# Side-chain changes in a nanobody designed against a VapC family toxin

The surface covered by the nanobody is largely helical, with adjoining loops, and combines exposed hydrophobic side chains with an acidic patch and a basic stretch. It belongs to a type II toxin-antitoxin system VapC family toxin from the Terrabacteria group. All structures and binding effects described here are predicted by computation, and none is measured experimentally.

Target sequence: MKIVLDTNVLSELMKPQGSQTVKSWVAAQPRENLFTTSINQAEILGGIAIMPEGKRSKALQELAQAMFTEDFAGQILVFDSDSANCFAQITSDRRKKGKPIA

Starting nanobody sequence: QVKLEESGGGSVQAGGSLRLSCAASGHFFNIHSMGWFRQVPGKEREGVARILTLIGRIWYADSVRDRFTISQDNAKNTVYLQMNSLKLEDTAIYYCTLRVVDEDEEDPLYRVWGQGTQVTVSS

Predicted complex (target, then binder):
Amino acid sequence: MKIVLDTNVLSELMKPQGSQTVKSWVAAQPRENLFTTSINQAEILGGIAIMPEGKRSKALQELAQAMFTEDFAGQILVFDSDSANCFAQITSDRRKKGKPIA
Amino acid sequence: QVKLEESGGGSVQAGGSLRLSCAASGHFFNIHSMGWFRQVPGKEREGVARILTLIGRIWYADSVRDRFTISQDNAKNTVYLQMNSLKLEDTAIYYCTLRVVDEDEEDPLYRVWGQGTQVTVSS
């Protein structure tokens, strides 16, 4: 079963002081089931691009690039019509069960 | 400046076990990867095991798969290599290596190497 990690979860993973509950939950999942989407990638990179230019935004840019090219290599869902329908179904199911969308 | 404290090497008979550890300290924003390379004198360094810290993606060299286990303790910025069923060909200097994110560096994502830990396997 594919688990889609959303932008908020990705942000928590990138923070050294991010939620240990989120980090522990992610670490407990089979890695082959952990995905994100090209939309989440765009949101992360876009959020960094609008930060004031400086050392922090540069460091976050480098970390985000490594996350998407290495940690999620081959596990980024690219949106087309079919992917959008799948994403909507996954999001609806998790919200109905009271679980955060990954 | 990031510093690596390595421990756990030594001598062991074939079939035995050793556990290496590597603790990172100093100034950094985050650690992206942790792992080990090893080097037999006269040969190039070869990768042994690596963990990518964000989602726990792990890689092992084929020669150590199923005998070595890498793990991390994020709270202590420490990585461990459990080496079981050791063979003579595992004799090498083992170098801890990390990829660090440090917003105070011109190249904020850079690699740090430990000084190396000798592992000697005898029959």
């Amino acid at each position: 079963m594919k688990i889609v990690l959303d932008t908020n979860v990705l942000s928590e993973l990138m923070k050294p002081q991010g939620s240990q509950t989120v980090k522990s939950w992610v670490a407990a999942q089979p890695r082959e089931n952990l995905f994100t989407t090209s939309i989440n990638q765009a949101e992360i990179l876009g959020g960094i691009a609008i930060m004031p230019e400086g050392k922090r935004s540069k460091a976050l840019q480098e970390l985000a690039q490594a996350m998407f090219t290495e940690d999620f290599a081959g596990q980024i869902l690219v949106f087309d019509s079919d992917s959008a329908n799948c994403f909507a179904q996954i999001t609806s199911d998790r919200r109905k069960k009271g679980k955060p969308i990954a | 400046q990031v510093k690596l404290e390595e421990s756990g090497g030594g001598s062991v008979q074939a079939g035995g076990s050793l556990r290496l550890s590597c603790a990172a300290s100093g100034h950094f924003f985050n650690i992206h990867s942790m792992g080990w390379f090893r080097q037999v004198p006269g040969k190039e360094r070869e990768g042994v095991a690596r963990i990518l810290t964000l989602i726990g993606r792990i890689w092992y060299a084929d020669s150590v798969r199923d005998r070595f286990t890498i793990s991390q303790d994020n709270a202590k910025n420490t990585v461990y290599l459990q080496m079981n069923s050791l063979k003579l060909e595992d004799t090498a200097i083992y170098y801890c290596t990390l990829r660090v994110v440090d917003e105070d560096e011109e190249d904020p994502l850079y690699r740090v190497w430990g000084q190396g830990t000798q592992v000697t396997v005898s029959s």

Numbering is sequential along each chain and follows no antibody scheme. Every change is in the nanobody, and target residues are identified as such. Each mutant is compared with the parent sequence, the best design up to that point, which it replaces only if it fares better.

## 1. Phe29Tyr, Ile55Arg, Glu103Tyr

Predicted binding is greatly reduced, and no reliable complex emerges. In the parent sequence, Phe29 rests on target Pro16 and Leu60, Ile55 sits among target Val26, Leu34, Asp71 and Phe72, and Glu103 forms a salt bridge with target Arg56. Placing arginine in a mostly hydrophobic pocket is plausibly costly, although the three effects cannot be separated.

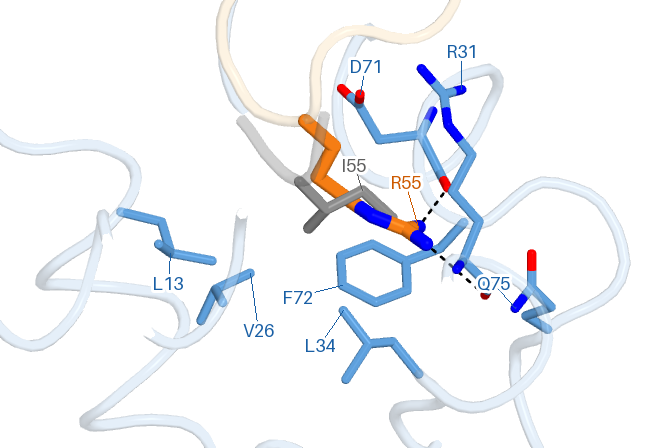
Ile55Arg near target Val26, Leu34 and Phe72, with the old side chain gray, the new one orange and target residues blue. Dashes in these pictures mark polar contacts in a single prediction; the text follows the consensus of the predictions, so the two can differ.

## 2. Arg57Met

The modelled interface deteriorates sharply, leaving the binding geometry uncertain. Arg57 in CDR2 hydrogen-bonds to the backbone of target Glu70, Asp71 and Ala73. Methionine is also long and flexible but has no side-chain donors, which suggests that these bonds anchor the loop.

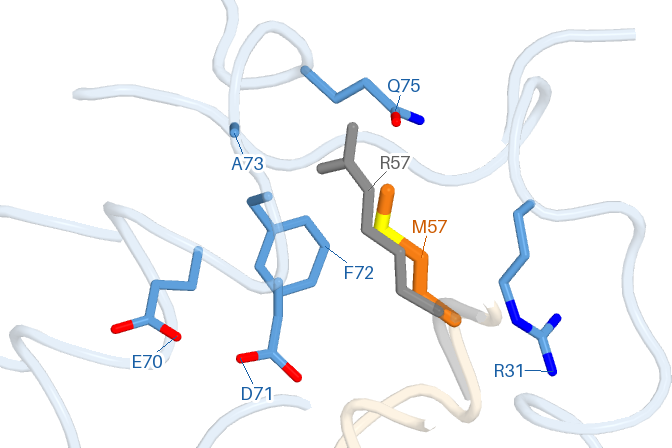
Arg57Met with target Glu70, Asp71 and Ala73.

## 3. Leu52Phe, Arg99Gly, Glu103Ile

These changes greatly reduce predicted binding and yield no dependable placement. Leu52 lies against target Glu70 and Asp71, where a ring may not fit. The other changes remove the charges that pair Arg99 with target Glu70 and Glu103 with target Arg56.

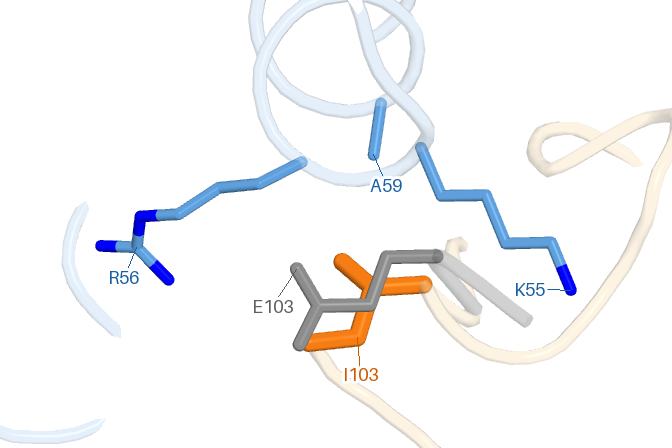
Glu103Ile with target Lys55, Arg56 and Ala59.

## 4. Thr53Ser

Predicted binding is reduced. Both side chains only graze target Asp71, and neighbouring Leu54 even gains contact with target Leu63, so the contacts do not explain the loss. Threonine's branched side chain may help shape CDR2.

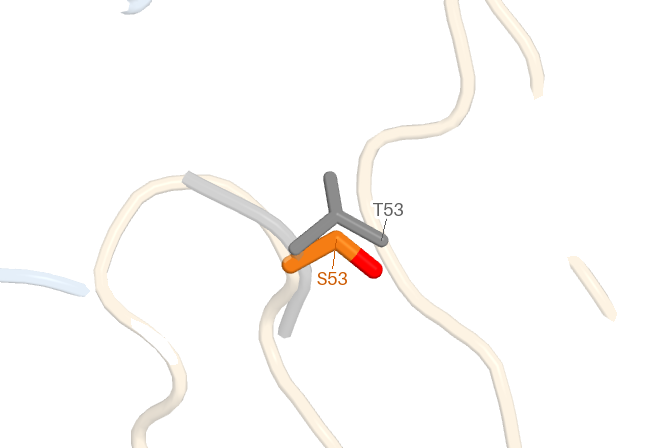
Thr53Ser, with no target residue near enough to be drawn.

## 5. Glu103Thr

The modelled interface improves, and this mutant becomes the parent sequence. Threonine gives up the salt bridge to target Arg56 but still lies against that residue and adds contact with target Ala59. A compact side chain appears to suit this helix face better than an exposed ion pair does.

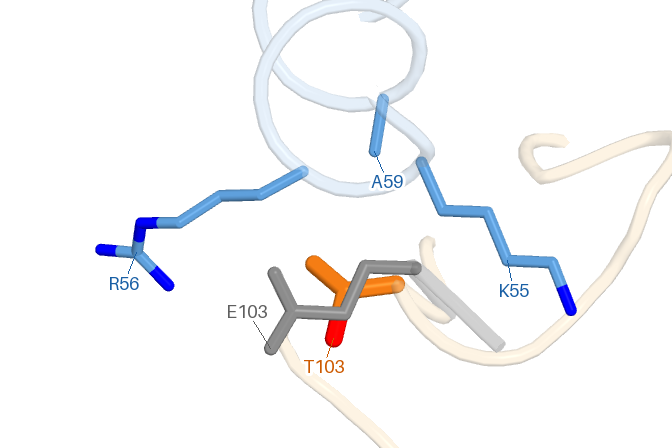
Glu103Thr with target Lys55, Arg56 and Ala59.

## 6. Val101Ser, Glu106Tyr

A large drop in predicted binding follows, with no well-defined complex. In the parent CDR3, Val101 contacts target Leu63 and the backbone of Glu106 hydrogen-bonds to target Lys58. Serine offers less nonpolar surface, while tyrosine removes a negative charge beside a basic stretch; either could contribute.

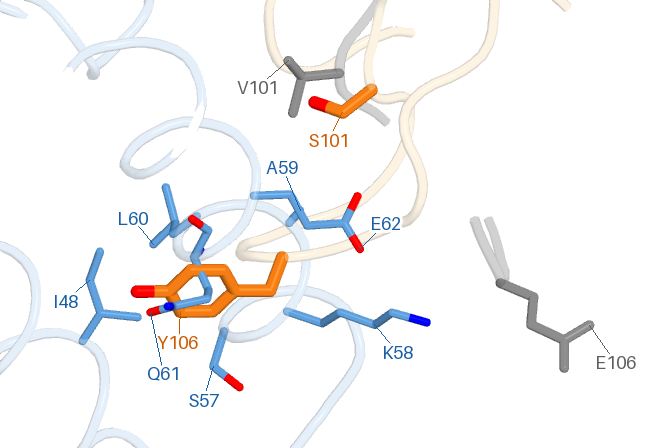
Glu106Tyr and Val101Ser, laid onto the parent's pose, with target Lys58, Ala59 and Glu62.

## 7. Phe29Gly, Arg57Tyr

Predicted binding is greatly reduced, and the nanobody cannot be positioned reliably. Glycine removes the ring that covers target Pro16 and Leu60. Tyrosine is unlikely to reproduce arginine's bonds to the target backbone at Glu70, Asp71 and Ala73, consistent with mutant 2.

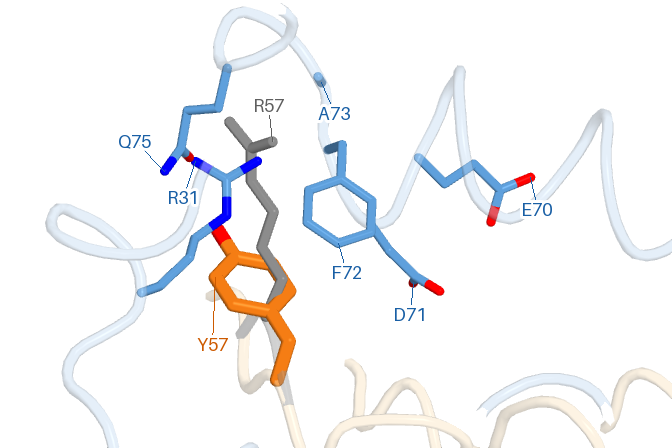
Arg57Tyr with target Glu70, Asp71 and Ala73.

## 8. Asn30His, Ile55Phe, Gly56Gln

The modelled interface deteriorates markedly. His30 contacts target Leu63 but lacks asparagine's bond to the backbone of target Met14. Phe55 extends to target Leu5 and Leu13, yet positions 55 and 56 both lose backbone hydrogen bonds to target Arg31. Nanobody Leu54 and His32 lose their bonds to target Asp71, with His32 switching to target Glu70. The added bulk may displace CDR2, costing more than the extra packing returns.

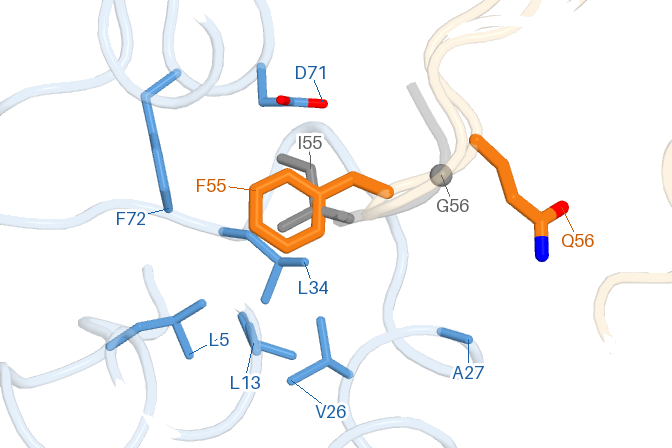
Ile55Phe and Gly56Gln with target Leu5, Leu13, Val26, Leu34 and Phe72.

## 9. Asp107Val

This change reduces predicted binding. Asp107 sits near the like charge of target Glu62, whereas valine makes no stable contact. Relieving that repulsion should help, so the contacts leave the result unexplained; valine may suit the CDR3 conformation poorly.

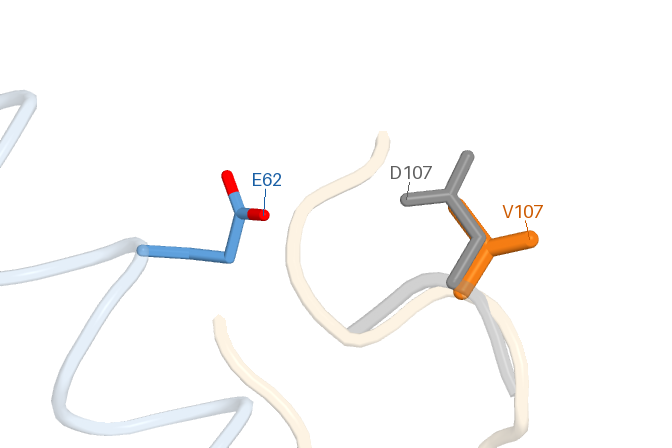
Asp107Val with target Glu62.

## 10. Gly56Ser, Thr103Leu, Asp104Tyr

The modelled interface deteriorates substantially. Ser56 loses glycine's backbone bond to target Arg31, as glutamine does in mutant 8. Leu103 only brushes target Arg56 and Ala59, against which threonine fits closely. Position 104 remains marginal to target Lys55 but loses a complementary charge.

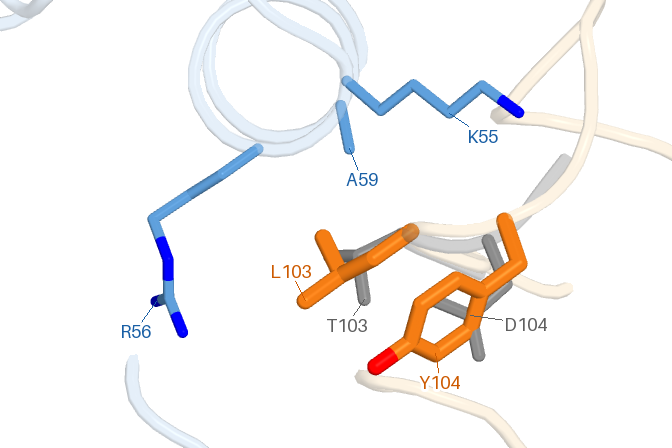
Thr103Leu and Asp104Tyr with target Lys55, Arg56 and Ala59.

## 11. Phe29Asp, Arg99Ser

Predicted binding is reduced steeply, and no trustworthy arrangement is found. Aspartate puts a charge where Phe29 meets the nonpolar target Pro16 and Leu60, and serine cannot maintain the salt bridge from Arg99 to target Glu70. Both are plausible causes.

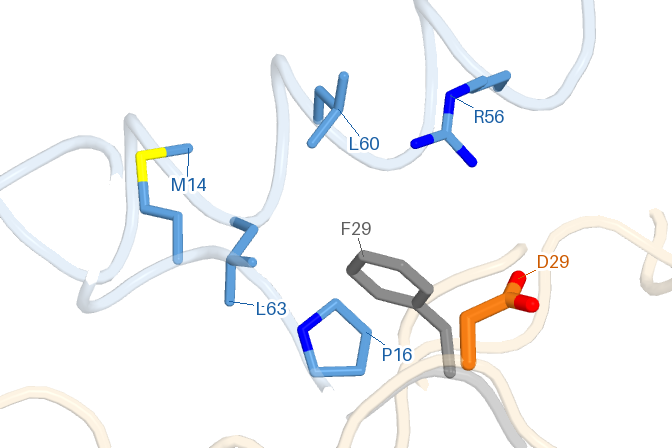
Phe29Asp with target Pro16, Leu60 and Leu63.

## 12. Phe29Leu, His32Leu, Asp107His

The modelled interface deteriorates severely, and its geometry is unresolved. His32 lies along target Leu63, Ala66 and Glu70 and hydrogen-bonds to target Asp71, a bond that leucine's side chain cannot make. Leu29 offers less surface than phenylalanine, while His107 removes the like charge near target Glu62. Their individual effects are unknown.

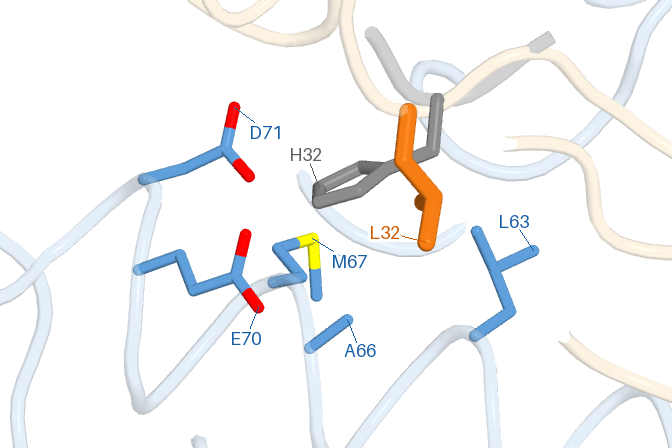
His32Leu with target Leu63, Ala66, Glu70 and Asp71.

## 13. Ile55Pro, Glu105Lys

This pair greatly reduces predicted binding, leaving the nanobody without a settled position. Proline restricts the backbone where Ile55 bonds to target Arg31, and probably fills less of the pocket at target Leu34 and Phe72. Lys105 reverses a charge on the fringe of target Lys55, which may add repulsion.

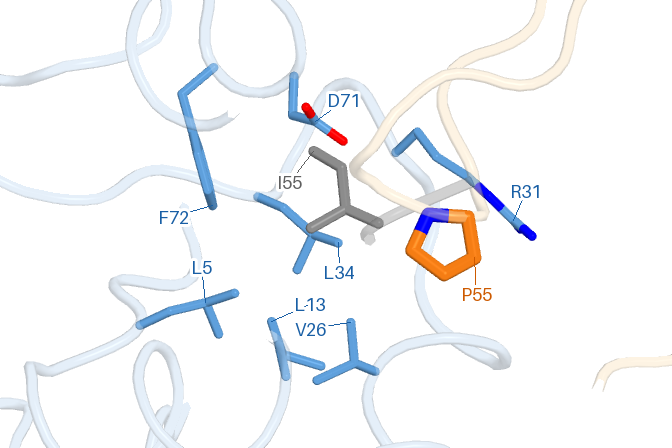
Ile55Pro, laid onto the parent's pose, with target Val26, Arg31, Leu34 and Phe72.

## 14. Asn30Met, Leu54Phe, Asp107Ser

Predicted binding is improved, and all three changes pass into the parent sequence. Met30 trades a hydrogen bond to the backbone of target Met14 for packing along target Met14, Lys15 and Pro16. Phe54 keeps leucine's contacts with target Met67 and Asp71 and also reaches target Leu13, Met14 and Leu63. Ser107 removes the like charge near target Glu62.

Some contacts lapse, including His32 with target Glu70 and Ile55 with target Arg31 and Asp71. Broader hydrophobic coverage plausibly outweighs them, but no single change can be credited.

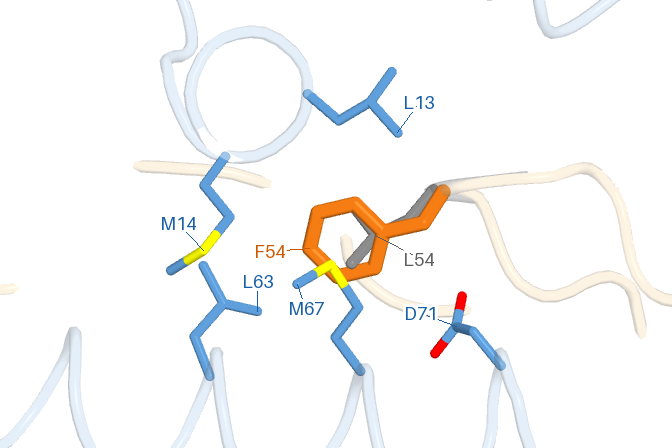
Leu54Phe with target Leu13, Met14, Leu63, Met67 and Asp71.

## 15. Thr53Asn, Glu105Trp

The modelled interface deteriorates considerably. Position 53 still only skims target Asp71, and position 105 target Lys55. Elsewhere, Thr103 loses contact with target Ala59, Glu106 with target Lys58, and Leu109 with target Glu62. This pattern suggests that CDR3 shifts away from the helix, although either change could be responsible.

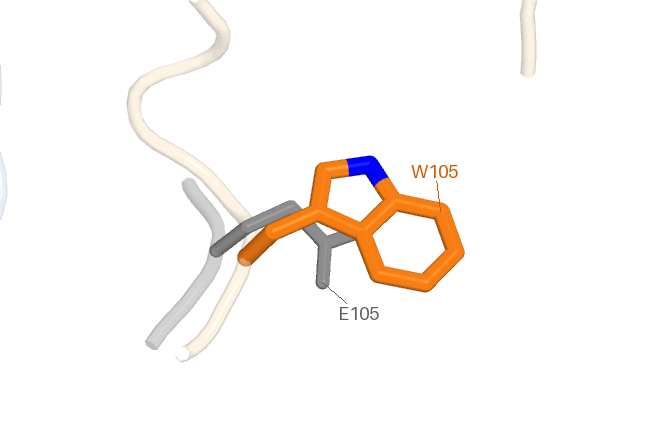
Glu105Trp, with no target residue within drawing range.

## 16. Thr53Ile, Leu109Met

Predicted binding is improved, and both changes are retained. Met109 keeps leucine's contact with target Glu62 and extends to target Leu63. Met30 also gains contact with target Leu63, and His32 packs against target Asp71. Ile53 remains peripheral, but it shares threonine's β-branching, which serine and asparagine lack, and so may support CDR2. Neither change is tested alone.

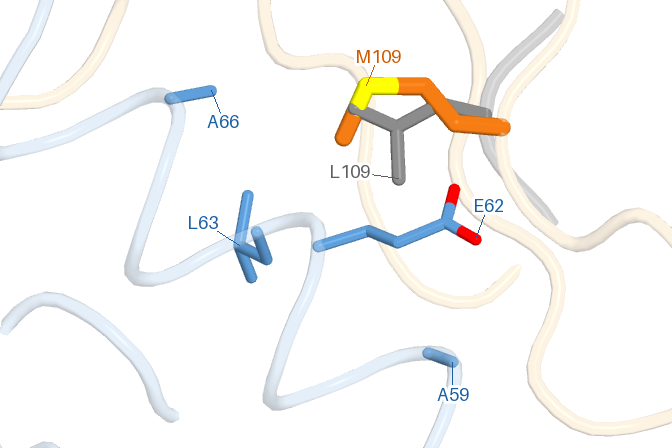
Leu109Met with target Ala59, Glu62, Leu63 and Ala66.

## Final design and target preferences

Mutant 16 is the best design overall, with a confidently modelled interface and predicted binding greatly improved over the start. It carries Asn30Met, Thr53Ile, Leu54Phe, Glu103Thr, Asp107Ser and Leu109Met.

Final nanobody sequence: QVKLEESGGGSVQAGGSLRLSCAASGHFFMIHSMGWFRQVPGKEREGVARILIFIGRIWYADSVRDRFTISQDNAKNTVYLQMNSLKLEDTAIYYCTLRVVDTDEESPMYRVWGQGTQVTVSS

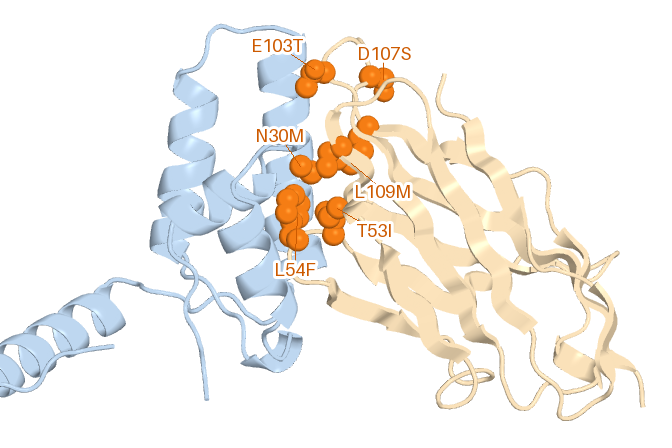
The final complex, with the target pale blue, the nanobody pale orange and side chains that differ from the start as orange spheres.

The predictions favor hydrophobic coverage of target Leu63 and the nearby Leu13, Met14 and Pro16, supplied by aromatic rings at nanobody positions 29 and 54 and flexible methionines at 30 and 109. Ile55 suits the pocket at target Leu34 and Phe72, and Gly56 bonds through its backbone to target Arg31.

Around target Glu70 and Asp71, they favor hydrogen-bond donors and positive charge: His32, Arg99 and especially Arg57, alongside the nonpolar Leu52. Along the basic stretch, they favor compact Thr103, with Glu106 pairing with target Lys55 and Pro108 resting on the helix. A β-branched residue at 53 and serine at 107 complete the preferred design.

Single changes argue against methionine at 57, serine at 53 and valine at 107. On the weaker evidence of combined changes, the predictions also disfavor replacing Phe29, His32, Ile55, Gly56 or Arg99, and putting bulky or positive side chains in place of the acidic residues at 104 to 106.